# Side-chain replacements in a nanobody designed against an RNase III domain-containing protein

The target was an RNase III domain-containing protein from Euryarchaeota.

Target sequence: MSLEKFGDSFINFVYSLAKSQILGEYDGVKVPNSCLAEALTLSKIESPRRSDKHKKGDFVEKIVAKSWIDGKITEEECVDIIKSAIMKYDLKERNEERKAIIEGFKDLLNEIKKRC

Starting nanobody, numbered sequentially along the chain: EVQLVESGGRLVRTGGSLRLSCAASGYTSSDSTVGWFRQAPGKEREVVAAIILSNDFTWYADSVKGRFTISRDNAKNTVYLQMNSLKPEDTAVYYCARSRKNISGLVNEKKYDYWGQGTQVTVSS

Predicted complex (target, then binder):
């Protein structure tokens, strides 16, 4: 079973819903794996040793999925954490949205660590 | 045409509390974002809190998180800023600002279409 594939779908849903609720427009967004990798590096979670960005992004997908499956965090809580981090950024500008994604998932990862 | 009027600013002591009001007149849409900004003497104006009127989602700058609460009364078309545990560094002119549609990029003043005149808050020791 691919926990990473579920985590990818979950992350894309959480981010897309957060962005849509801020803008009052509904759209789907694929969160770049590289943004997840960068979020992990900036977070308080220790990343796998000598991992590349693909492996770091996949690790984030697994962490978020596992935390949700185990009941440590709800999807609503994930959406709210992401909204709080990204609302200050102009989500219609590519470089701003990249920063927003990285900060949002950094904050989510930090909250997940706190709950472990 | 929308007009915003802030009220409630006054002198209070450190540790005190104060509630600001932002009353909107004219036709308004619930697909709006309202932000509270402040400008201290010699400093740039900064956003401290915001609310998305359609779903009541709130945002706070780190400097005020846990001390300030933004809320609204839909029947009165009014947005409030409850300020608790006030510090001298909270001294500023406070402005409300409202967009015609929901926005992101809360720090960008150009995103807001309507601005109030400001209300002075002074926090003394």
């Amino acid at each position: 079973m691919s926990l990473e594939k579920f985590g990818d779908s979950f992350i894309n849903f959480v981010y897309s819903l957060a962005k849509s609720q801020i803008l009052g427009e509904y759209d789907g967004v694929k969160v770049p794996n590289s943004c997840l990798a960068e979020a992990l590096t900036l977070s308080k979670i220790e990343s796998p040793r000598r991992s590349d960005k693909h492996k770091k992004g996949d690790f984030v997908e697994k962490i978020v999925a596992k935390s949700w499956i185990d009941g440590k965090i709800t999807e609503e809580e994930c959406v709210d954490i992401i909204k709080s981090a990204i609302m200050k950024y102009d989500l219609k500008e590519r470089n701003e949205e990249r920063k927003a994604i990285i900060e949002g998932f950094k904050d989510l990862l930090n909250e997940i660590k706190k709950r472990c | 045409e929308v007009q915003l009027v802030e009220s409630g600013g006054r002198l209070v002591r450190t540790g005190g509390s104060l509630r600001l009001s932002c009353a909107a007149s004219g036709y308004t849409s619930s697909d709006s974002t309202v932000g509270w900004f402040r400008q201290a003497p010699g400093k740039e104006r900064e956003v401290v809190a915001a609310i998305i009127l359609s779903n009541d989602f709130t945002w706070y700058a780190d400097s005020v998180k846990g001390r300030f609460t933004i809320s609204r009364d839909n029947a009165k078309n009014t947005v409030y800023l409850q300020m608790n545990s006030l510090k001298p560094e909270d001294t500023a002119v406070y402005y409300c600002a409202r967009s015609r549609k929901n926005i992101s990029g809360l720090v960008n003043e150009k995103k807001y279409d309507y601005w109030g005149q400001g209300t002075q808050v002074t926090v003394s020791s």

All structures and binding outcomes described here came from computation, and none was measured.

## p.Leu106Gly

The CDR3 replacement p.Leu106Gly was predicted to destabilize the complex severely relative to the starting design. Leucine had rested against target Met87 and Lys88, with a main-chain hydrogen bond to Lys88. Glycine bonded to the Met87 backbone instead and lost the packing. New contacts from binder Ser104 to target Asp90 and binder Val107 to target Lys88 apparently could not make up for the missing side chain.

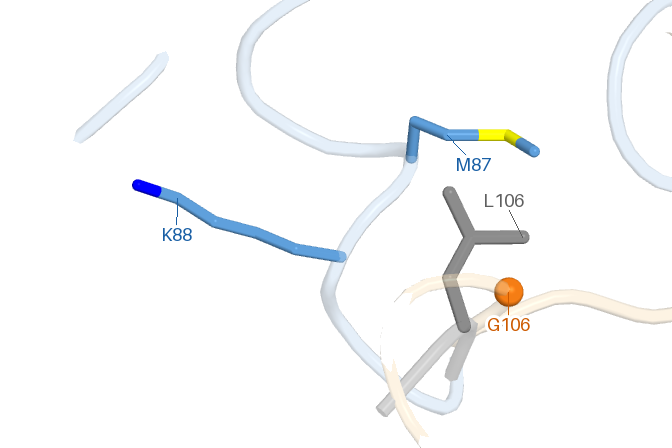
The p.Leu106Gly site beside target Met87 and Lys88, with the old side chain gray, the new residue orange and the target's residues blue. These views use one predicted model apiece and draw its polar contacts as dashes; only those that persist from model to model count as bonds in the text.

## p.Trp59Asp/p.Gly105Asp/p.Val107Tyr

Together, p.Trp59Asp/p.Gly105Asp/p.Val107Tyr were predicted to destabilize the complex greatly, and the starting design remained the running best. Trp59 had covered target Ser84, Met87 and Lys88 and hydrogen-bonded to the Ser84 backbone. Gly105 had bonded main chain to main chain with target Met87 and Tyr89, while Val107 only grazed Lys88. The variant could not be placed reliably, so the damage could not be traced to any one replacement.

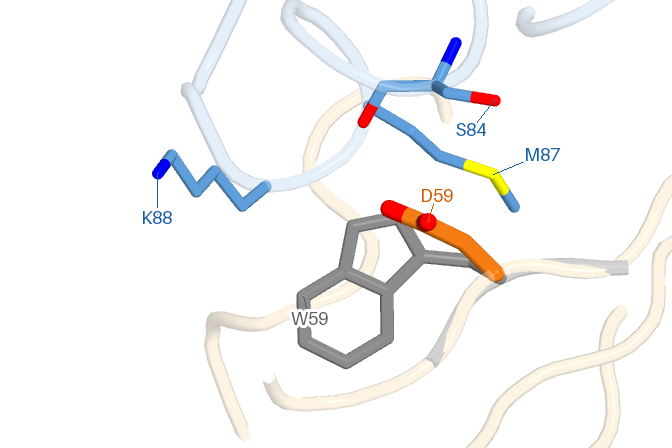
The p.Trp59Asp site with target Ser84, Met87 and Lys88, the variant superposed on the earlier pose.

## p.Thr58Pro

In CDR2, p.Thr58Pro was predicted to stabilize the complex, and this variant became the running best. Neither residue touched the target consistently, so direct contacts did not explain the gain. Proline restricts the backbone and may have steadied its interface neighbours, binder Phe57 and Trp59.

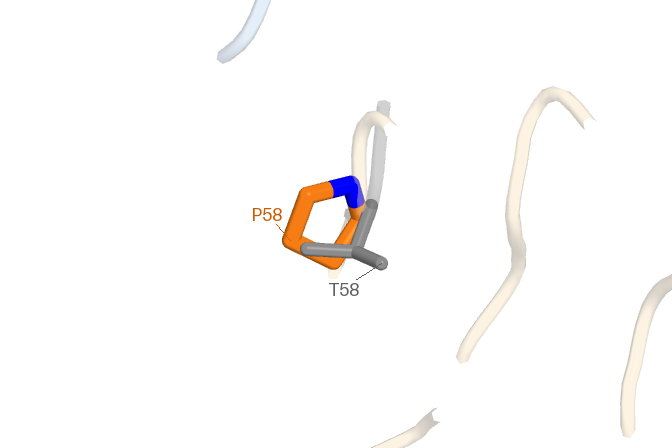
The p.Thr58Pro site, with no target residue near enough to draw.

## p.Phe57Ile/p.Ile103Trp

A large destabilization was predicted for p.Phe57Ile/p.Ile103Trp, and the pair was dropped. The Phe57 ring had lain along a target helix, against Asp80, Lys83, Ser84 and Met87, whereas Ile103 had only brushed target Ile22 and Leu23. No trustworthy arrangement emerged for the variant. Losing the ring, adding bulk in CDR3, or both could have been responsible.

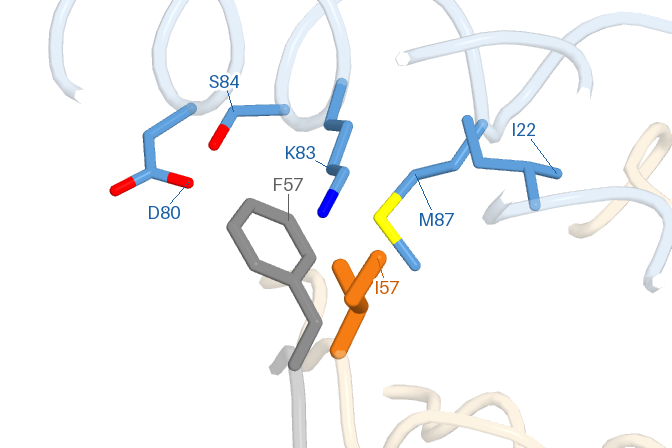
The p.Phe57Ile site among target Ile22, Asp80, Lys83, Ser84 and Met87.

## p.Ile52Val/p.Trp59Ile/p.Lys111Glu

The variant p.Ile52Val/p.Trp59Ile/p.Lys111Glu was predicted to destabilize the complex sharply and was discarded. It shortened the side chain facing target Ile22 and Met87, removed the indole from target Ser84, Met87 and Lys88, and reversed the charge that had formed a salt bridge with target Asp90. Each was a plausible cost, but they came together and the resulting binding mode was uncertain.

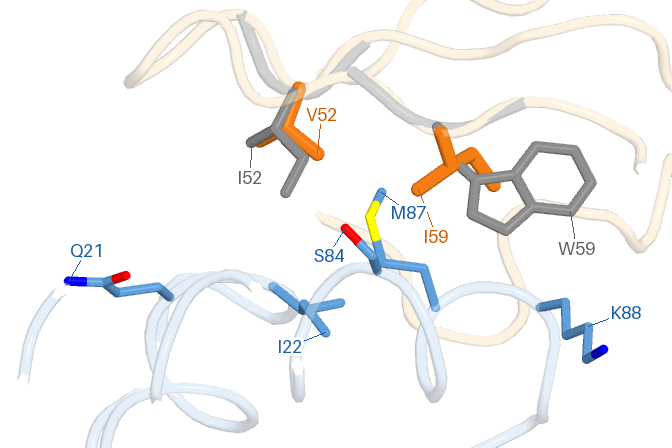
The p.Trp59Ile and p.Ile52Val sites overlaid on the earlier pose, with target Gln21, Ile22, Ser84, Met87 and Lys88.

## p.Pro58Ser/p.Leu106Phe

Combining p.Pro58Ser/p.Leu106Phe was predicted to destabilize the complex strongly, so proline and leucine stayed. Phenylalanine still lay against target Met87 and Lys88 but lacked leucine's main-chain bond to Lys88. Serine, like proline, made no lasting target contact. The larger ring may have displaced CDR3, although giving up the proline could also have contributed.

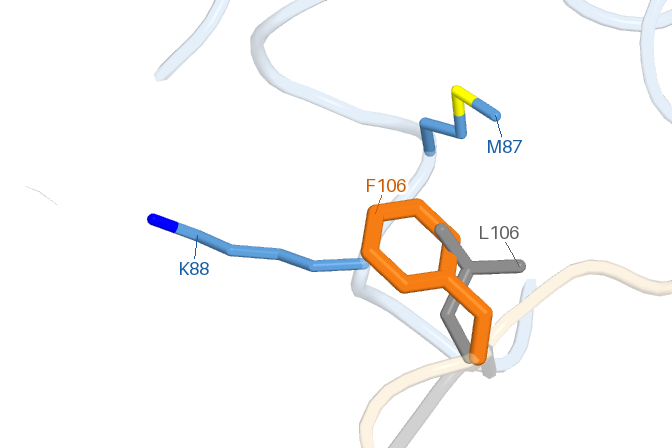
The p.Leu106Phe site next to target Met87 and Lys88.

## p.Phe57Leu

On its own, p.Phe57Leu was predicted to destabilize the complex severely and was not kept. Leucine reached target Lys83 and Met87 but no longer Asp80 or Ser84, and the backbone bond between binder Leu106 and target Lys88 also disappeared. Hydrophobicity alone seemed insufficient here, probably because a broad, flat ring covered more of the helix.

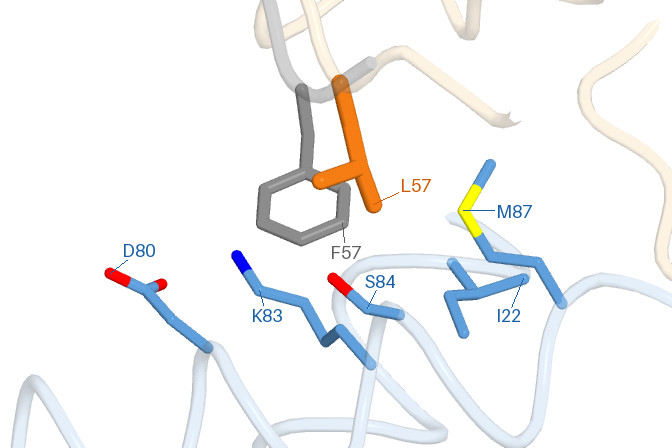
The p.Phe57Leu site with target Ile22, Asp80, Lys83, Ser84 and Met87.

## p.Ser30Asp/p.Ile52Leu/p.Leu106Ile

The replacements p.Ser30Asp/p.Ile52Leu/p.Leu106Ile were predicted to stabilize the complex, and all three were carried forward. Position 30 in CDR1 had no persistent target contact before or after, and Leu52 sat against target Ile22 and Met87 as isoleucine had. Ile106 kept the packing with Met87 and moved its main-chain bond there from Lys88, while binder Val107 took over the packing against Lys88. This rearrangement may have improved the fit around Met87, but no single replacement could be credited.

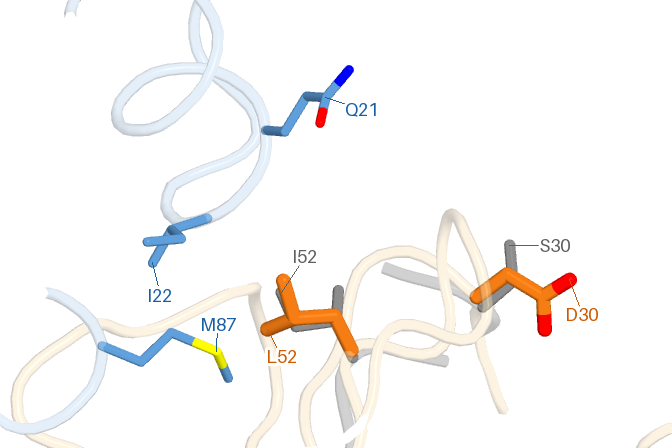
The p.Ile52Leu and p.Ser30Asp sites, shown with target Gln21, Ile22 and Met87.

## p.Leu52Gly/p.Ile103Val

With p.Leu52Gly/p.Ile103Val, the complex was predicted to be destabilized, and the running best stood. Glycine gave up leucine's contact with target Ile22 and Met87, while Val103 skimmed target Ile22 and Leu23 much as isoleucine had. The lost hydrophobic packing at 52 was the likelier cause, though it was not tested alone.

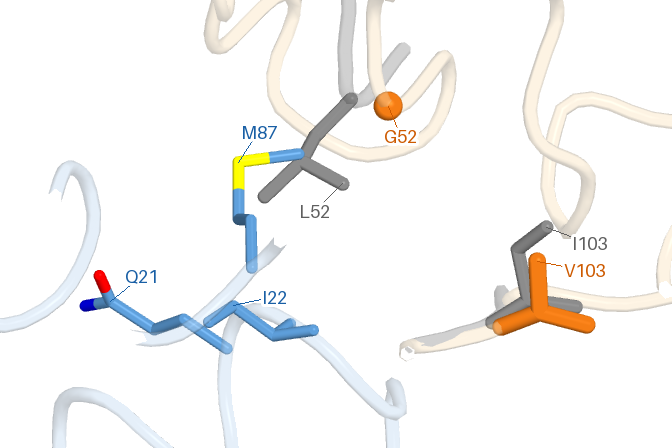
The p.Leu52Gly and p.Ile103Val sites, with target Gln21, Ile22 and Met87.

## p.Asn55Thr/p.Asn102Ile/p.Gly105Val

The set p.Asn55Thr/p.Asn102Ile/p.Gly105Val was predicted to destabilize the complex greatly and was rejected. Asn55 had lightly touched target Gln21 and Lys83, Asn102 had leaned on target Leu23 and Gly24, and Gly105 had bonded to the target backbone at Met87 and Tyr89. Such a close main-chain approach may have left no room for valine, but with three changes and no dependable model of the complex, that remained conjecture.

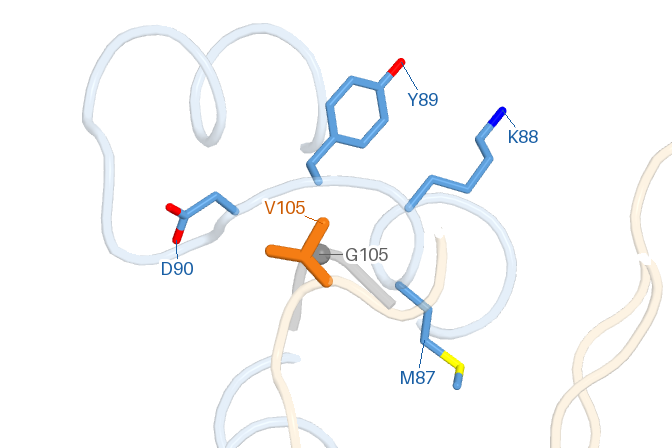
The p.Gly105Val site beside target Met87, Lys88, Tyr89 and Asp90.

## p.Trp59Arg

The single replacement p.Trp59Arg was predicted to destabilize the complex heavily, so tryptophan was retained. In the running best, the indole lay over target Ser84 and Met87 and hydrogen-bonded to the Ser84 backbone. With arginine, the nanobody found no convincing placement. Arginine can also donate hydrogen bonds, which suggested that the rigid, largely nonpolar ring mattered.

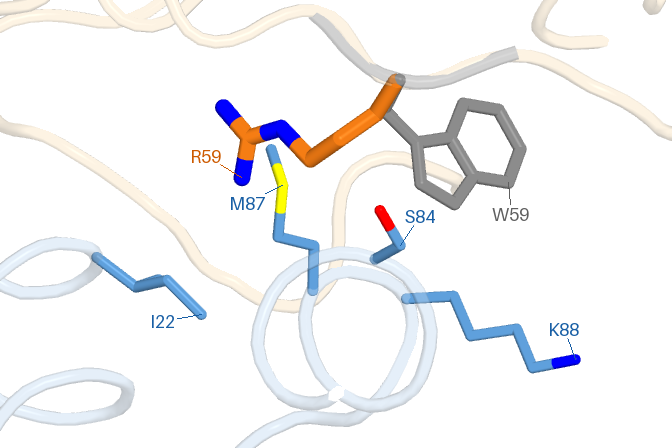
The p.Trp59Arg site superposed on the earlier pose, with target Ile22, Ser84, Met87 and Lys88.

## p.Asn55Asp/p.Glu109Pro

The pair p.Asn55Asp/p.Glu109Pro was predicted to stabilize the complex and gave the new running best. Where asparagine had only brushed target Gln21 and Lys83, aspartate formed a salt bridge with Lys83. Position 109 made no steady target contact with either side chain. The charge pair was the visible explanation, although proline might also have helped by stiffening CDR3.

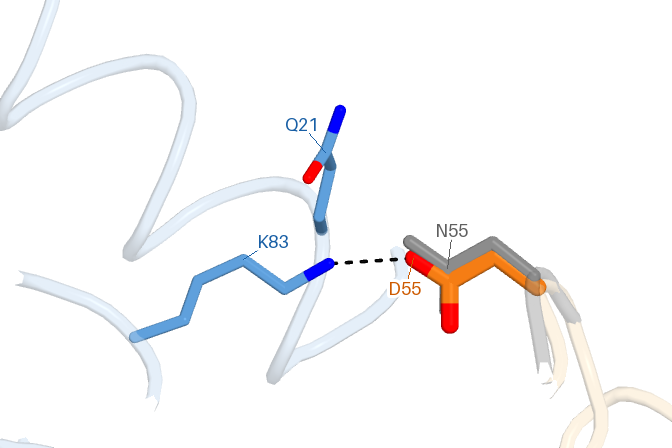
The p.Asn55Asp site near target Gln21 and Lys83.

## p.Asp55Glu

Lengthening the acid through p.Asp55Glu was predicted to leave stability about the same, and aspartate stayed. Glutamate exchanged the salt bridge to target Lys83 for packing against target Gln21, and binder Leu52 lost its contact with target Met87. The salt bridge therefore seemed replaceable by other contacts.

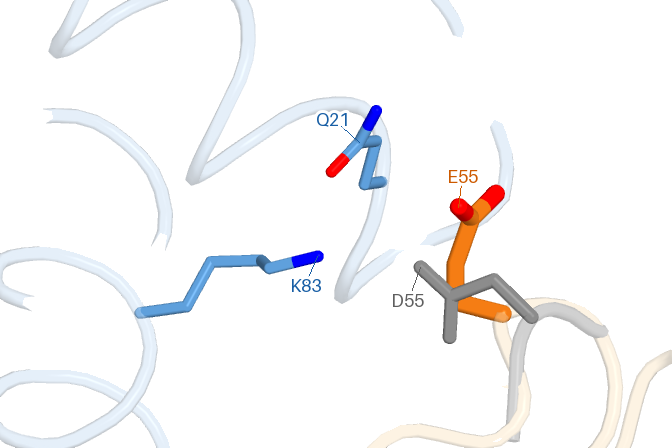
The p.Asp55Glu site with target Gln21 and Lys83.

## p.Ser104Met

In CDR3, p.Ser104Met was predicted to destabilize the complex severely and was set aside. Serine had hydrogen-bonded to the backbone of target Tyr89 and Leu91 and nestled against Leu91. Methionine touched target Leu23, Leu91 and Lys92 but made none of those bonds, and binder Asn102 came away from target Leu23 and Gly24. The added packing apparently could not repay the lost bonds and the disturbance to the loop.

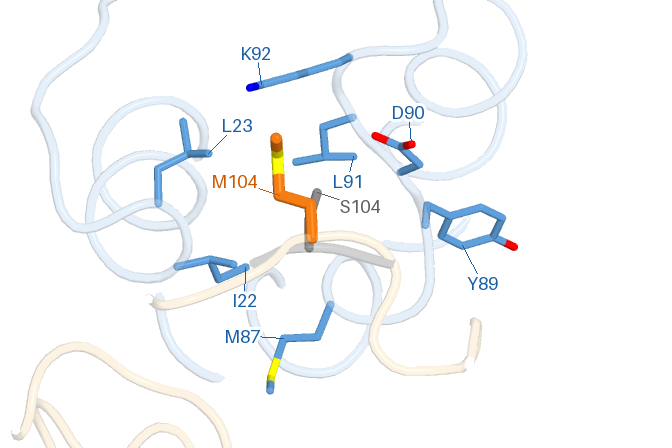
The p.Ser104Met site among target residues including Leu23, Tyr89, Leu91 and Lys92.

## p.Ser104Gly

Destabilization was predicted for p.Ser104Gly, though less than for methionine, and serine remained. Glycine lost the hydrogen bonds and made only glancing contacts with target Ile22, Leu23, Met87, Tyr89 and Asp90. Binder Lys111 gained packing against Asp90, while binder Asn102 lost target Gly24. Both variants at 104 pointed to the value of serine's hydroxyl, with methionine's bulk probably an added cost.

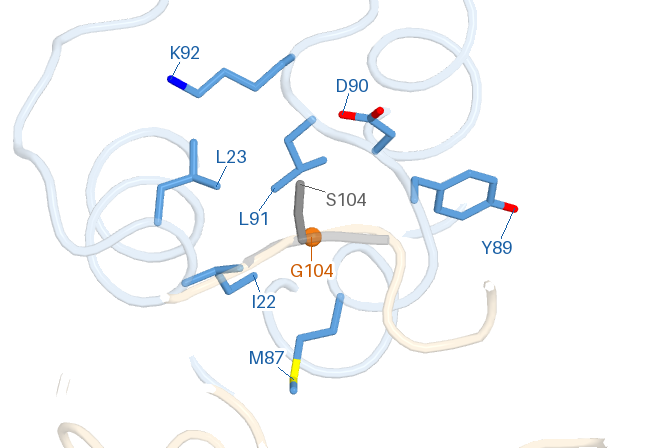
The p.Ser104Gly site among target residues including Met87, Tyr89, Asp90 and Leu91.

## p.Ile106Val

The replacement p.Ile106Val was predicted neither to stabilize nor to destabilize the complex appreciably, and isoleucine was kept. Valine preserved both the packing and the main-chain bond with target Met87, so isoleucine's extra carbon appeared to add little.

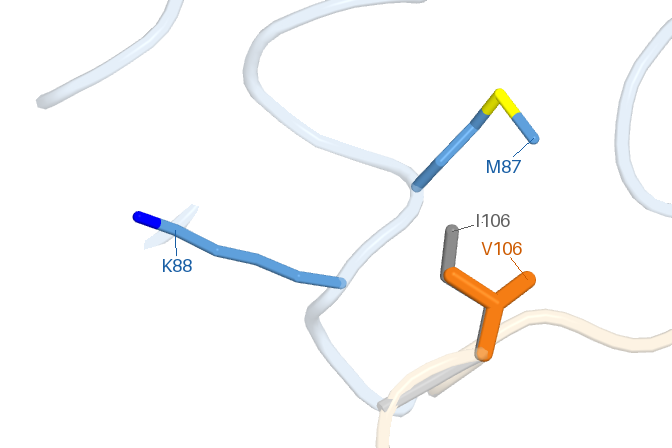
The p.Ile106Val site beside target Met87 and Lys88.

## The final design and what the predictions favored

The best design overall carried p.Ser30Asp/p.Ile52Leu/p.Asn55Asp/p.Thr58Pro/p.Leu106Ile/p.Glu109Pro, which together were predicted to stabilize the complex greatly relative to the start.

Final sequence: EVQLVESGGRLVRTGGSLRLSCAASGYTSDDSTVGWFRQAPGKEREVVAAILLSDDFPWYADSVKGRFTISRDNAKNTVYLQMNSLKPEDTAVYYCARSRKNISGIVNPKKYDYWGQGTQVTVSS

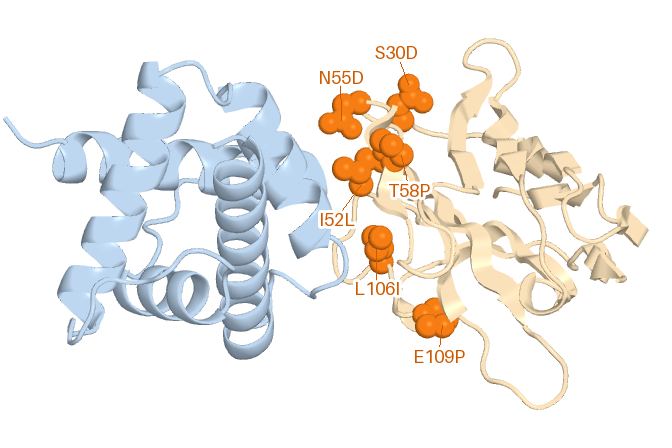
The whole final complex, with the target pale blue, the binder pale orange and side chains that differ from the start as orange spheres.

The predictions favored a binder that surrounded target Met87 with hydrophobic side chains. Phe57 and Trp59 supplied aromatic rings along the helix, supported by an aliphatic residue such as leucine at 52 and by isoleucine or valine at 106. Along the adjoining target loop, they favored small residues that hydrogen-bonded to the backbone, namely Ser104 and probably Gly105, which was never changed alone.

Around this core, the preferred design had proline at 58 and an acid at 55 near target Lys83, where aspartate and glutamate fared alike. It also kept binder Asn102 against target Leu23 and Gly24, Val107 against target Lys88, and Lys111 paired with target Asp90, though their separate contributions were untested.

The clearest things to avoid, by these predictions, were trading away either aromatic ring, removing the side chain at 106, and replacing Ser104 with methionine or glycine. Glycine at 52, larger residues at 105, phenylalanine at 106 and charge reversal at 111 were also suspect, but were seen only alongside other replacements.